Interviewer: The target is large ribosomal subunit protein bL17: MRHRKAYRKLSKPTPQRKALFKALLISLFKHGKIVTTLPRAKEVTRIAEKLLTIAKEDSVHHRRLVYAWLQDRELVRKVFVEIAPKYKDRNGGYIRILKLGMRRGDAAEQAVIEFV

The starting antibody Fv, numbered sequentially along each chain, is: VH: QVQLQQSGPRLVRPSQTLSLTCAISGDSKSKKVQEYSWIRQSPSRGLEWLGRTLLYAKGYDDYAVSVKSRITVNPDTSRNQFTLQLNSVTPEDTALYYCARTDLEDPGGNWYFQYWGQGTLVTVSS VL: QSALTQPASVSGSPGQSITISCTGTSSSNIDDNDVSWYQQHPDKAPKVLLYENSKRASGVSSRFSGSKSGNTASLTISGLQAEDQADYHCSSFVIFGRWVFGGGTKLTVL

Structure prediction before any mutation:
Amino acid sequence: MRHRKAYRKLSKPTPQRKALFKALLISLFKHGKIVTTLPRAKEVTRIAEKLLTIAKEDSVHHRRLVYAWLQDRELVRKVFVEIAPKYKDRNGGYIRILKLGMRRGDAAEQAVIEFV
Amino acid sequence: QVQLQQSGPRLVRPSQTLSLTCAISGDSKSKKVQEYSWIRQSPSRGLEWLGRTLLYAKGYDDYAVSVKSRITVNPDTSRNQFTLQLNSVTPEDTALYYCARTDLEDPGGNWYFQYWGQGTLVTVSS
Amino acid sequence: QSALTQPASVSGSPGQSITISCTGTSSSNIDDNDVSWYQQHPDKAPKVLLYENSKRASGVSSRFSGSKSGNTASLTISGLQAEDQADYHCSSFVIFGRWVFGGGTKLTVL
């Protein structure tokens, strides 16, 4: 079994990179839809789906786990009370990624992320 | 300057399909993602969002629950246009139909309909 | 029913200020969602006035201002003018990718 993560091209999270994904998650849960680059969209979706799975069961421990990412008590309440309950009968796949390509020759592919 | 030009019939009989087209012109090299919608307006219901498409993003159209079983919004990137099809219409579908565009912002939250078509009054009657 | 609640009509005299409310419903909560406002003159398409609760769209007079407190958004028109007579609509992009509108408010300038 491989012990190093270098092969998976994972950069170690820096404070700046973690702050970026916190901001993207906050925007996603506040607005229900965001636009970003495809690599960021894939990573933020992975995190957001884990948070939604955690939020299916409302507890102090689970609220603390989600709070660590969102750092906003009212937004955490929204996730647990308004968003997660809509997915009680679904196991994963809560968020879709709309790949937009490089329509105008831009260097980075963009994507739209939104709740299903 | 971006313009949305609508076309389509103004009278449709009950049980038939309402079909409208929205052609986009004047679009320059925008780097923003464009979301295109159909919105209708009647005296009894006011403005009602019906559905949306992204012209070059396949398989991600979305529709209002009230019409979801009867509606399709179809992008046509080769003609820079998109269409509305609403099946099995009744007189309650009589309305002024608009196409509209939202330019999506990163990280989001600035959503509004900046560009609107001229409107097409569609009457559903026998 | 409209997903957002607006008064059916409001009126004011030239030079006065008026305020149009837009309140979320149980199905369309706006306290955590941004609100936009549209002006619609007769036989014309809607035109955006405000977005993100209070930001004016390009070319919109500073007489139009907006705010949001809890689940209620407000559009205020100061220095009311005859050409402000129109319909006014609030809108929000609410959770699950859905656009919703208020029922509209007819403003009469007396």

Designer: All structures and binding outcomes here are computed predictions, and none has been measured.

Interviewer: True or false: heavy Val33Phe with light Asp34Tyr and Phe93Tyr would outperform the starting design.

Designer: True, by a wide predicted margin. Heavy Val33 touches target Leu100, whereas the larger phenylalanine also reaches Gly101, Met102, Arg103 and Gln110. Light Tyr34 rests against target His31, which aspartate only grazes. Light Tyr93 keeps target Lys33, adds Gly32 and hydrogen-bonds to Glu114. The pose shifts too, trading salt bridges for new heavy CDR-H3 contacts, so no single swap gets the credit. All three enter the parent sequence, which the next round builds on.

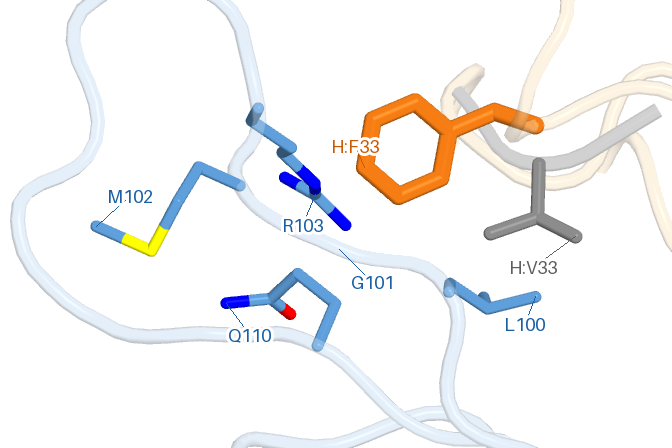
Heavy Val33Phe near target Leu100 to Arg103 and Gln110, with the old binder overlaid on the new pose, the old side chain gray, the new orange and target residues blue. Throughout, dashed lines are the polar contacts of just the one model drawn; a bond that most other predictions lack is treated as absent in the text.

Interviewer: Hypothetically, would heavy Ser28Thr with light Arg98Thr make binding worse or better?

Designer: Much worse, in the prediction. Heavy Ser28 only brushes target Arg104, while light Arg98 hydrogen-bonds to the backbone of target Phe115. Threonine may be too short for that bond, but the variant cannot be placed reliably.

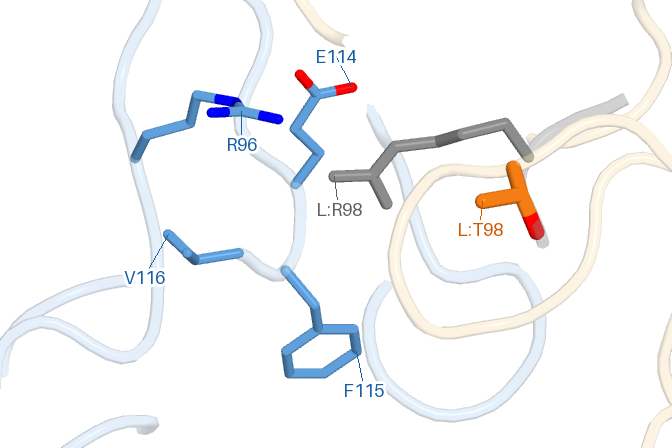
Light Arg98Thr with target Arg96, Glu114, Phe115 and Val116.

Interviewer: Compared with the parent sequence, do heavy Phe33Asn, Arg52Ile and Trp111Ile improve binding?

Designer: No, predicted binding declines sharply, and the pose is uncertain. The swaps remove heavy Phe33's broad ring, the charge pairing heavy Arg52 with target Glu114, and the heavy Trp111 ring against target His31 and Lys33. Any of these could matter.

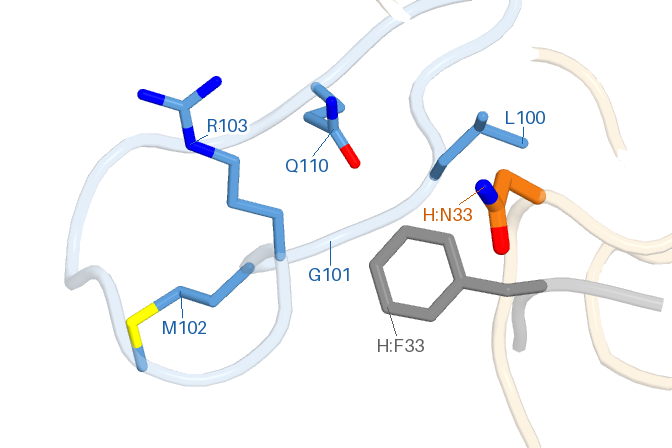
Heavy Phe33Asn with target Leu100 to Arg103 and Gln110.

Interviewer: Would heavy Arg52Pro and Leu104Ile with light Tyr93Arg be a step backward?

Designer: Yes, modelled binding worsens greatly. In the parent sequence, heavy Arg52 and light Tyr93 both engage target Glu114, and heavy Leu104 meets target Leu100. Proline could distort the backbone, and arginine could repel target Lys33, though there is no dependable pose to check.

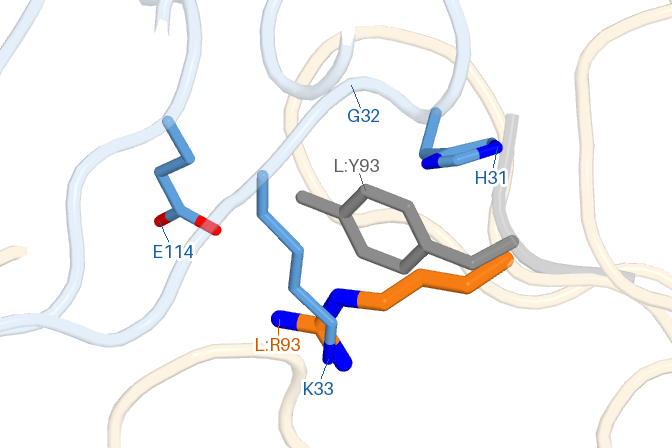
Light Tyr93Arg, overlaid on the earlier design's pose, with target His31, Gly32, Lys33 and Glu114.

Interviewer: With heavy Tyr60Met and light Ile95Leu and Arg98Ser, does the binder still hold on as well?

Designer: No, it is predicted to hold on far less well. Heavy position 60 moves from target Leu98 to Arg96. Light Leu95 keeps target Ile83 and gains Lys78 but leaves Gly32 and Phe115, and light Ser98 loses the bond to the Phe115 backbone. Loosening around target Phe115 is one plausible cause.

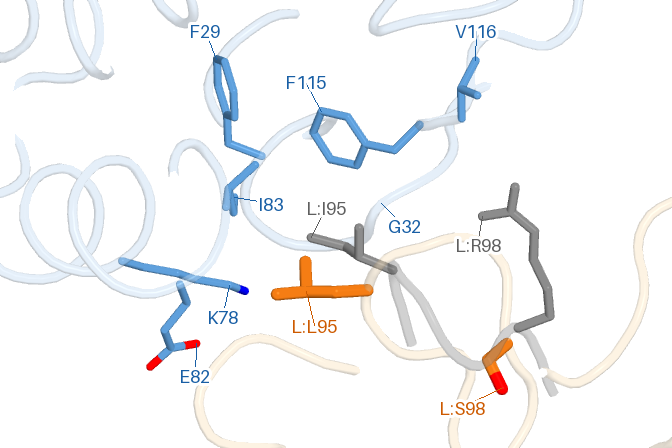
Light Ile95Leu and Arg98Ser with target residues including Gly32, Lys78, Ile83 and Phe115.

Interviewer: Is heavy Trp111Phe an upgrade?

Designer: No, a large predicted downgrade. Both rings lie against target His31 and Lys33, although light Ile95 loses target Gly32. Those contacts hardly explain so large a drop, but this lone swap suggests that tryptophan's broader surface matters here.

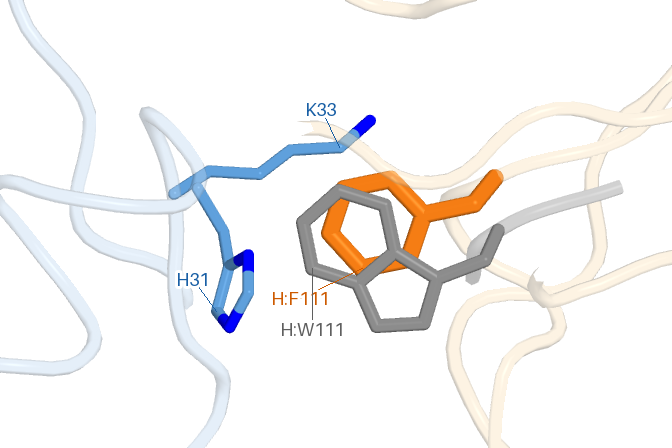
Heavy Trp111Phe with target His31 and Lys33.

Interviewer: True or false: light Tyr34Ser with light Phe96Trp would outperform the parent sequence.

Designer: False, it is expected to underperform. Small light Ser34 gives up target His31, while light Trp96 meets target Ile83, Lys86 and Tyr87 just as phenylalanine does. Heavy Asn110 also lets go of target Lys33. New salt bridges elsewhere apparently fail to compensate.

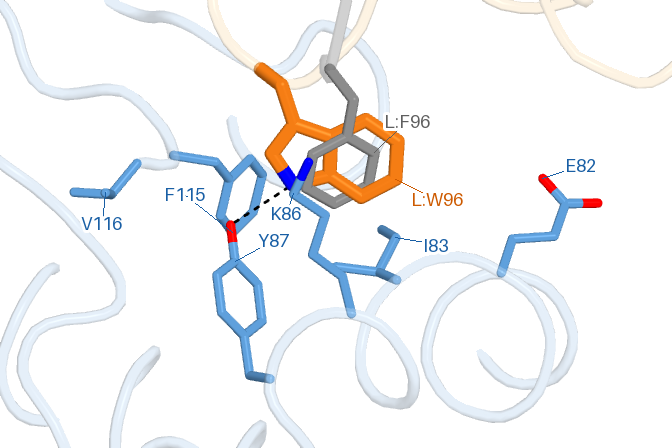
Light Phe96Trp with target residues including Ile83, Lys86 and Tyr87.

Interviewer: Would heavy Asn110Trp make this binder worse or better?

Designer: Better, by prediction. Both residues make a backbone hydrogen bond with target Lys33, but asparagine leans on that lysine, whereas tryptophan extends to Ile34 and Val35. Reaching this hydrophobic patch probably helps. The swap joins the parent sequence.

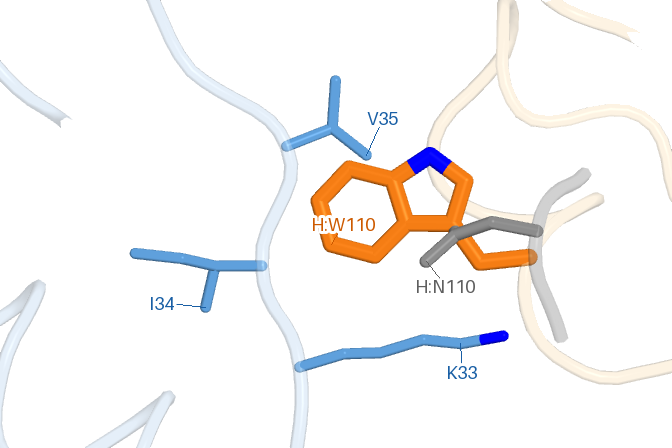
Heavy Asn110Trp with target Lys33, Ile34 and Val35.

Interviewer: Against that parent sequence, does heavy Gly109Ala improve binding?

Designer: No, computed binding is on a par. Neither residue touches the target consistently, so the added methyl seems to have little to do. Glycine stays.

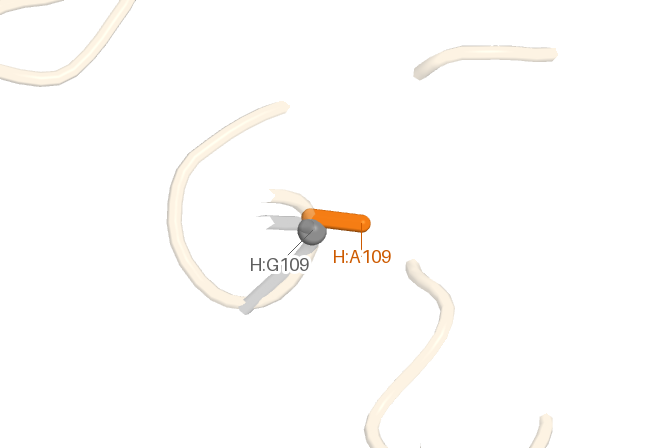
Heavy Gly109Ala, with no target residue near enough to draw.

Interviewer: Would light Asp32Glu, Tyr34Asp and Ile95Trp be a step backward?

Designer: Yes, predicted binding falls steeply, leaving no trustworthy pose. Glutamate keeps the charge that pairs light Asp32 with target Lys78, but light Asp34 lacks the ring that covers target His31. Tryptophan may also crowd light Ile95's place among target Gly32, Ile83 and Phe115.

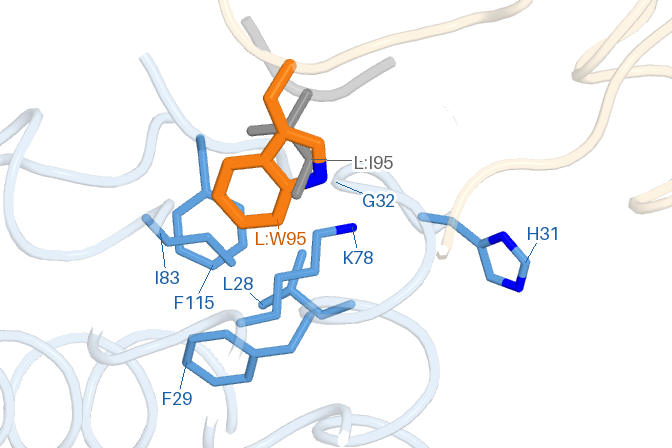
Light Ile95Trp with target residues including Phe29, Gly32, Ile83 and Phe115.

Interviewer: Does the variant with heavy Lys32Arg and light Tyr93Trp still hold on as well?

Designer: Yes, and it is predicted to hold on even better. Heavy Arg32 keeps lysine's contact with target Leu100 and adds a hydrogen bond to its backbone. Light Trp93 lies against target Lys33 and Glu114, giving up tyrosine's hydrogen bond and Gly32 contact. Either the new bond or the larger ring could be responsible. Both swaps are carried forward.

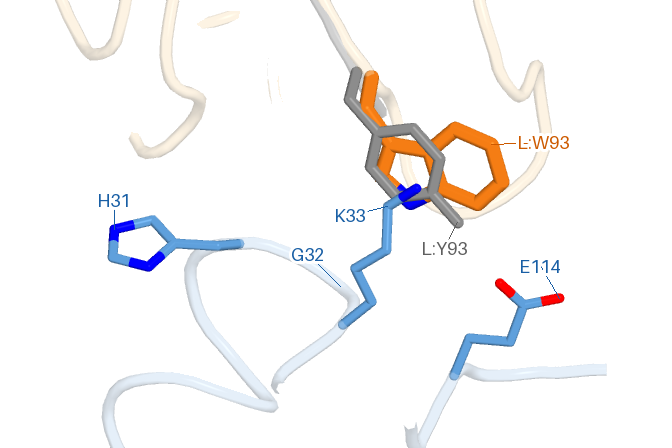
Light Tyr93Trp with target His31, Gly32, Lys33 and Glu114.

Interviewer: Is heavy Leu54Tyr with light Asp32Leu an upgrade?

Designer: No, a severe downgrade in modelled binding. Heavy Tyr54 keeps target Leu98 and adds Leu100. Light Leu32 stays against target Lys30 and gains a backbone hydrogen bond with His31, but cannot form the salt bridge to Lys78. The added bulk or the lost charge might be the cost.

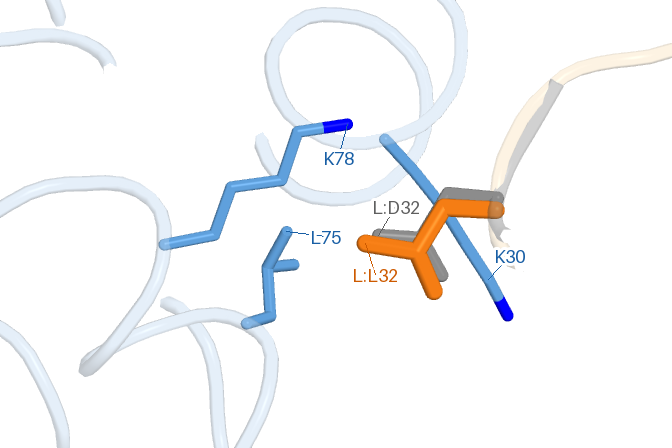
Light Asp32Leu with target Lys30, Leu75 and Lys78.

Interviewer: True or false: light Asp32Leu paired instead with heavy Glu105Ser would outperform the parent sequence.

Designer: False, the two are predicted to tie. Light Leu32 again loses the salt bridge, now settling against target Glu74, Leu75 and Lys78. Heavy Ser105 stays on target Arg103, making a backbone hydrogen bond there in place of glutamate's bond to Arg104. This points toward heavy Leu54Tyr as the previous round's problem, although serine could be offsetting a loss. Neither swap is kept.

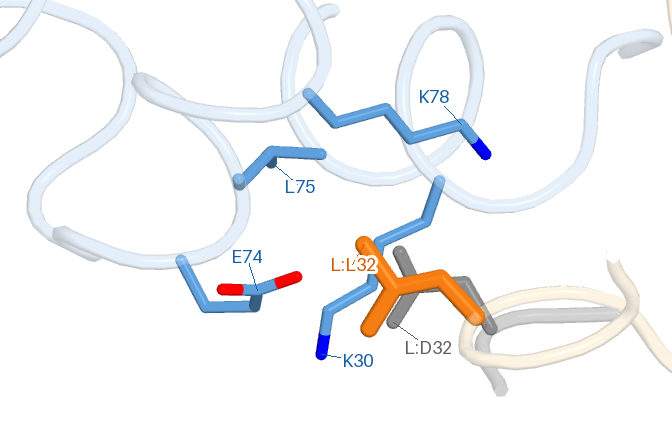
Light Asp32Leu with target Lys30, Glu74, Leu75 and Lys78.

Interviewer: Hypothetically, would heavy Pro107Glu make binding worse or better?

Designer: Neither, according to the prediction. Proline and glutamate both lack a lasting target contact, so the new charge apparently finds no partner. The parent sequence stands.

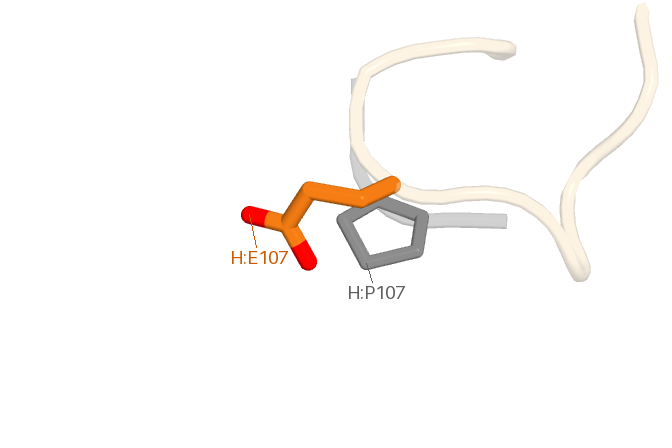
Heavy Pro107Glu, with no target residue close enough to show.

Interviewer: Compared with the parent sequence, do heavy Ser30Leu, Arg32Ala and Trp110Gln improve binding?

Designer: No, predicted binding is about level. Heavy Leu30 gains a contact with target Arg103, while heavy Ala32 loses the hydrogen bond and nearly all contact with target Leu100. Heavy Gln110 reaches target Lys33 and Val35 as tryptophan does, and restores a backbone bond with Lys33. Reach may matter more than aromaticity there, or gains and losses may cancel. None is kept.

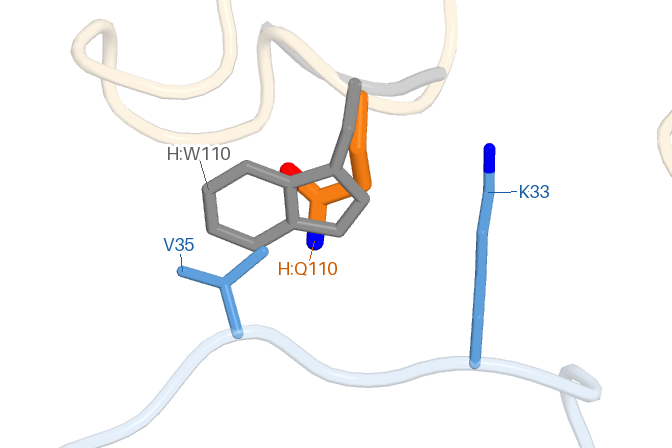
Heavy Trp110Gln with target Lys33 and Val35.

Interviewer: Would heavy Lys29Ser with heavy Ala57Arg be a step backward?

Designer: No, the prediction is more like standing still. Heavy Ser29 loses only a glancing contact with target Arg104. Heavy Ala57 skims target Leu98, whereas arginine lies along Leu98 and Lys99 and hydrogen-bonds to the latter's backbone. The contacts don't explain why no gain follows, and both swaps are dropped.

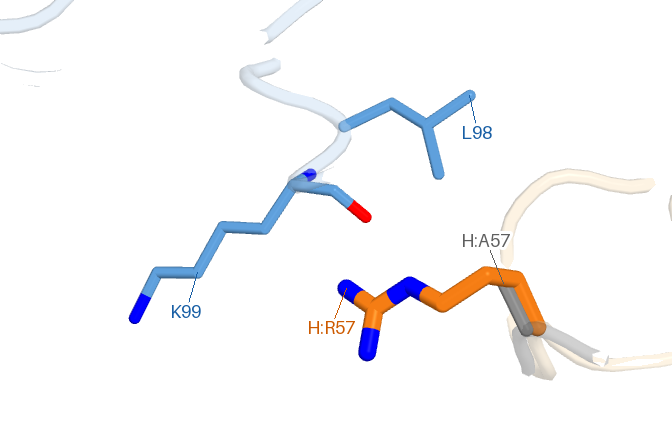
Heavy Ala57Arg with target Leu98 and Lys99.

Interviewer: Which design comes out best overall?

Designer: The one with heavy Lys32Arg, Val33Phe and Asn110Trp and light Asp34Tyr and Phe93Trp. It has a confidently modelled interface and is predicted to bind far better than the start: VH: QVQLQQSGPRLVRPSQTLSLTCAISGDSKSKRFQEYSWIRQSPSRGLEWLGRTLLYAKGYDDYAVSVKSRITVNPDTSRNQFTLQLNSVTPEDTALYYCARTDLEDPGGWWYFQYWGQGTLVTVSS VL: QSALTQPASVSGSPGQSITISCTGTSSSNIDDNYVSWYQQHPDKAPKVLLYENSKRASGVSSRFSGSKSGNTASLTISGLQAEDQADYHCSSWVIFGRWVFGGGTKLTVL

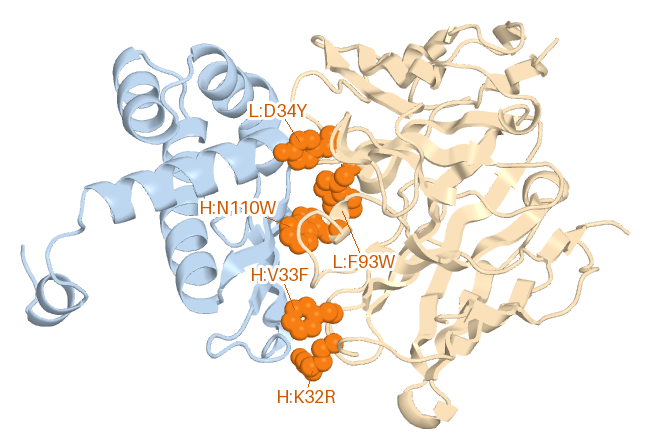
The whole final complex, with the target pale blue, the binder pale orange and side chains that differ from the start as orange spheres.

Interviewer: What does this target want from a binder?

Designer: The predictions favor large rings along target His31 to Val35. Single swaps support tryptophan at heavy 111 and 110, though glutamine may also serve at 110. Grouped swaps support light Tyr34 and Trp93 there, and heavy Phe33 and Arg32 around target Leu100.

Less directly, they favor keeping hydrophobic light Ile95 and Phe96 by target Ile83, heavy Leu54 and Tyr60 on target Leu98, positive heavy Arg52 opposite target Glu114, and long light Arg98 reaching the backbone of target Phe115.

They disfavor shrinking the rings at heavy 111, and probably at heavy 33 and light 34, and hint against extra bulk at heavy 54 or light 95. Swaps away from the target change little, and extra contacts alone do not ensure better predicted binding.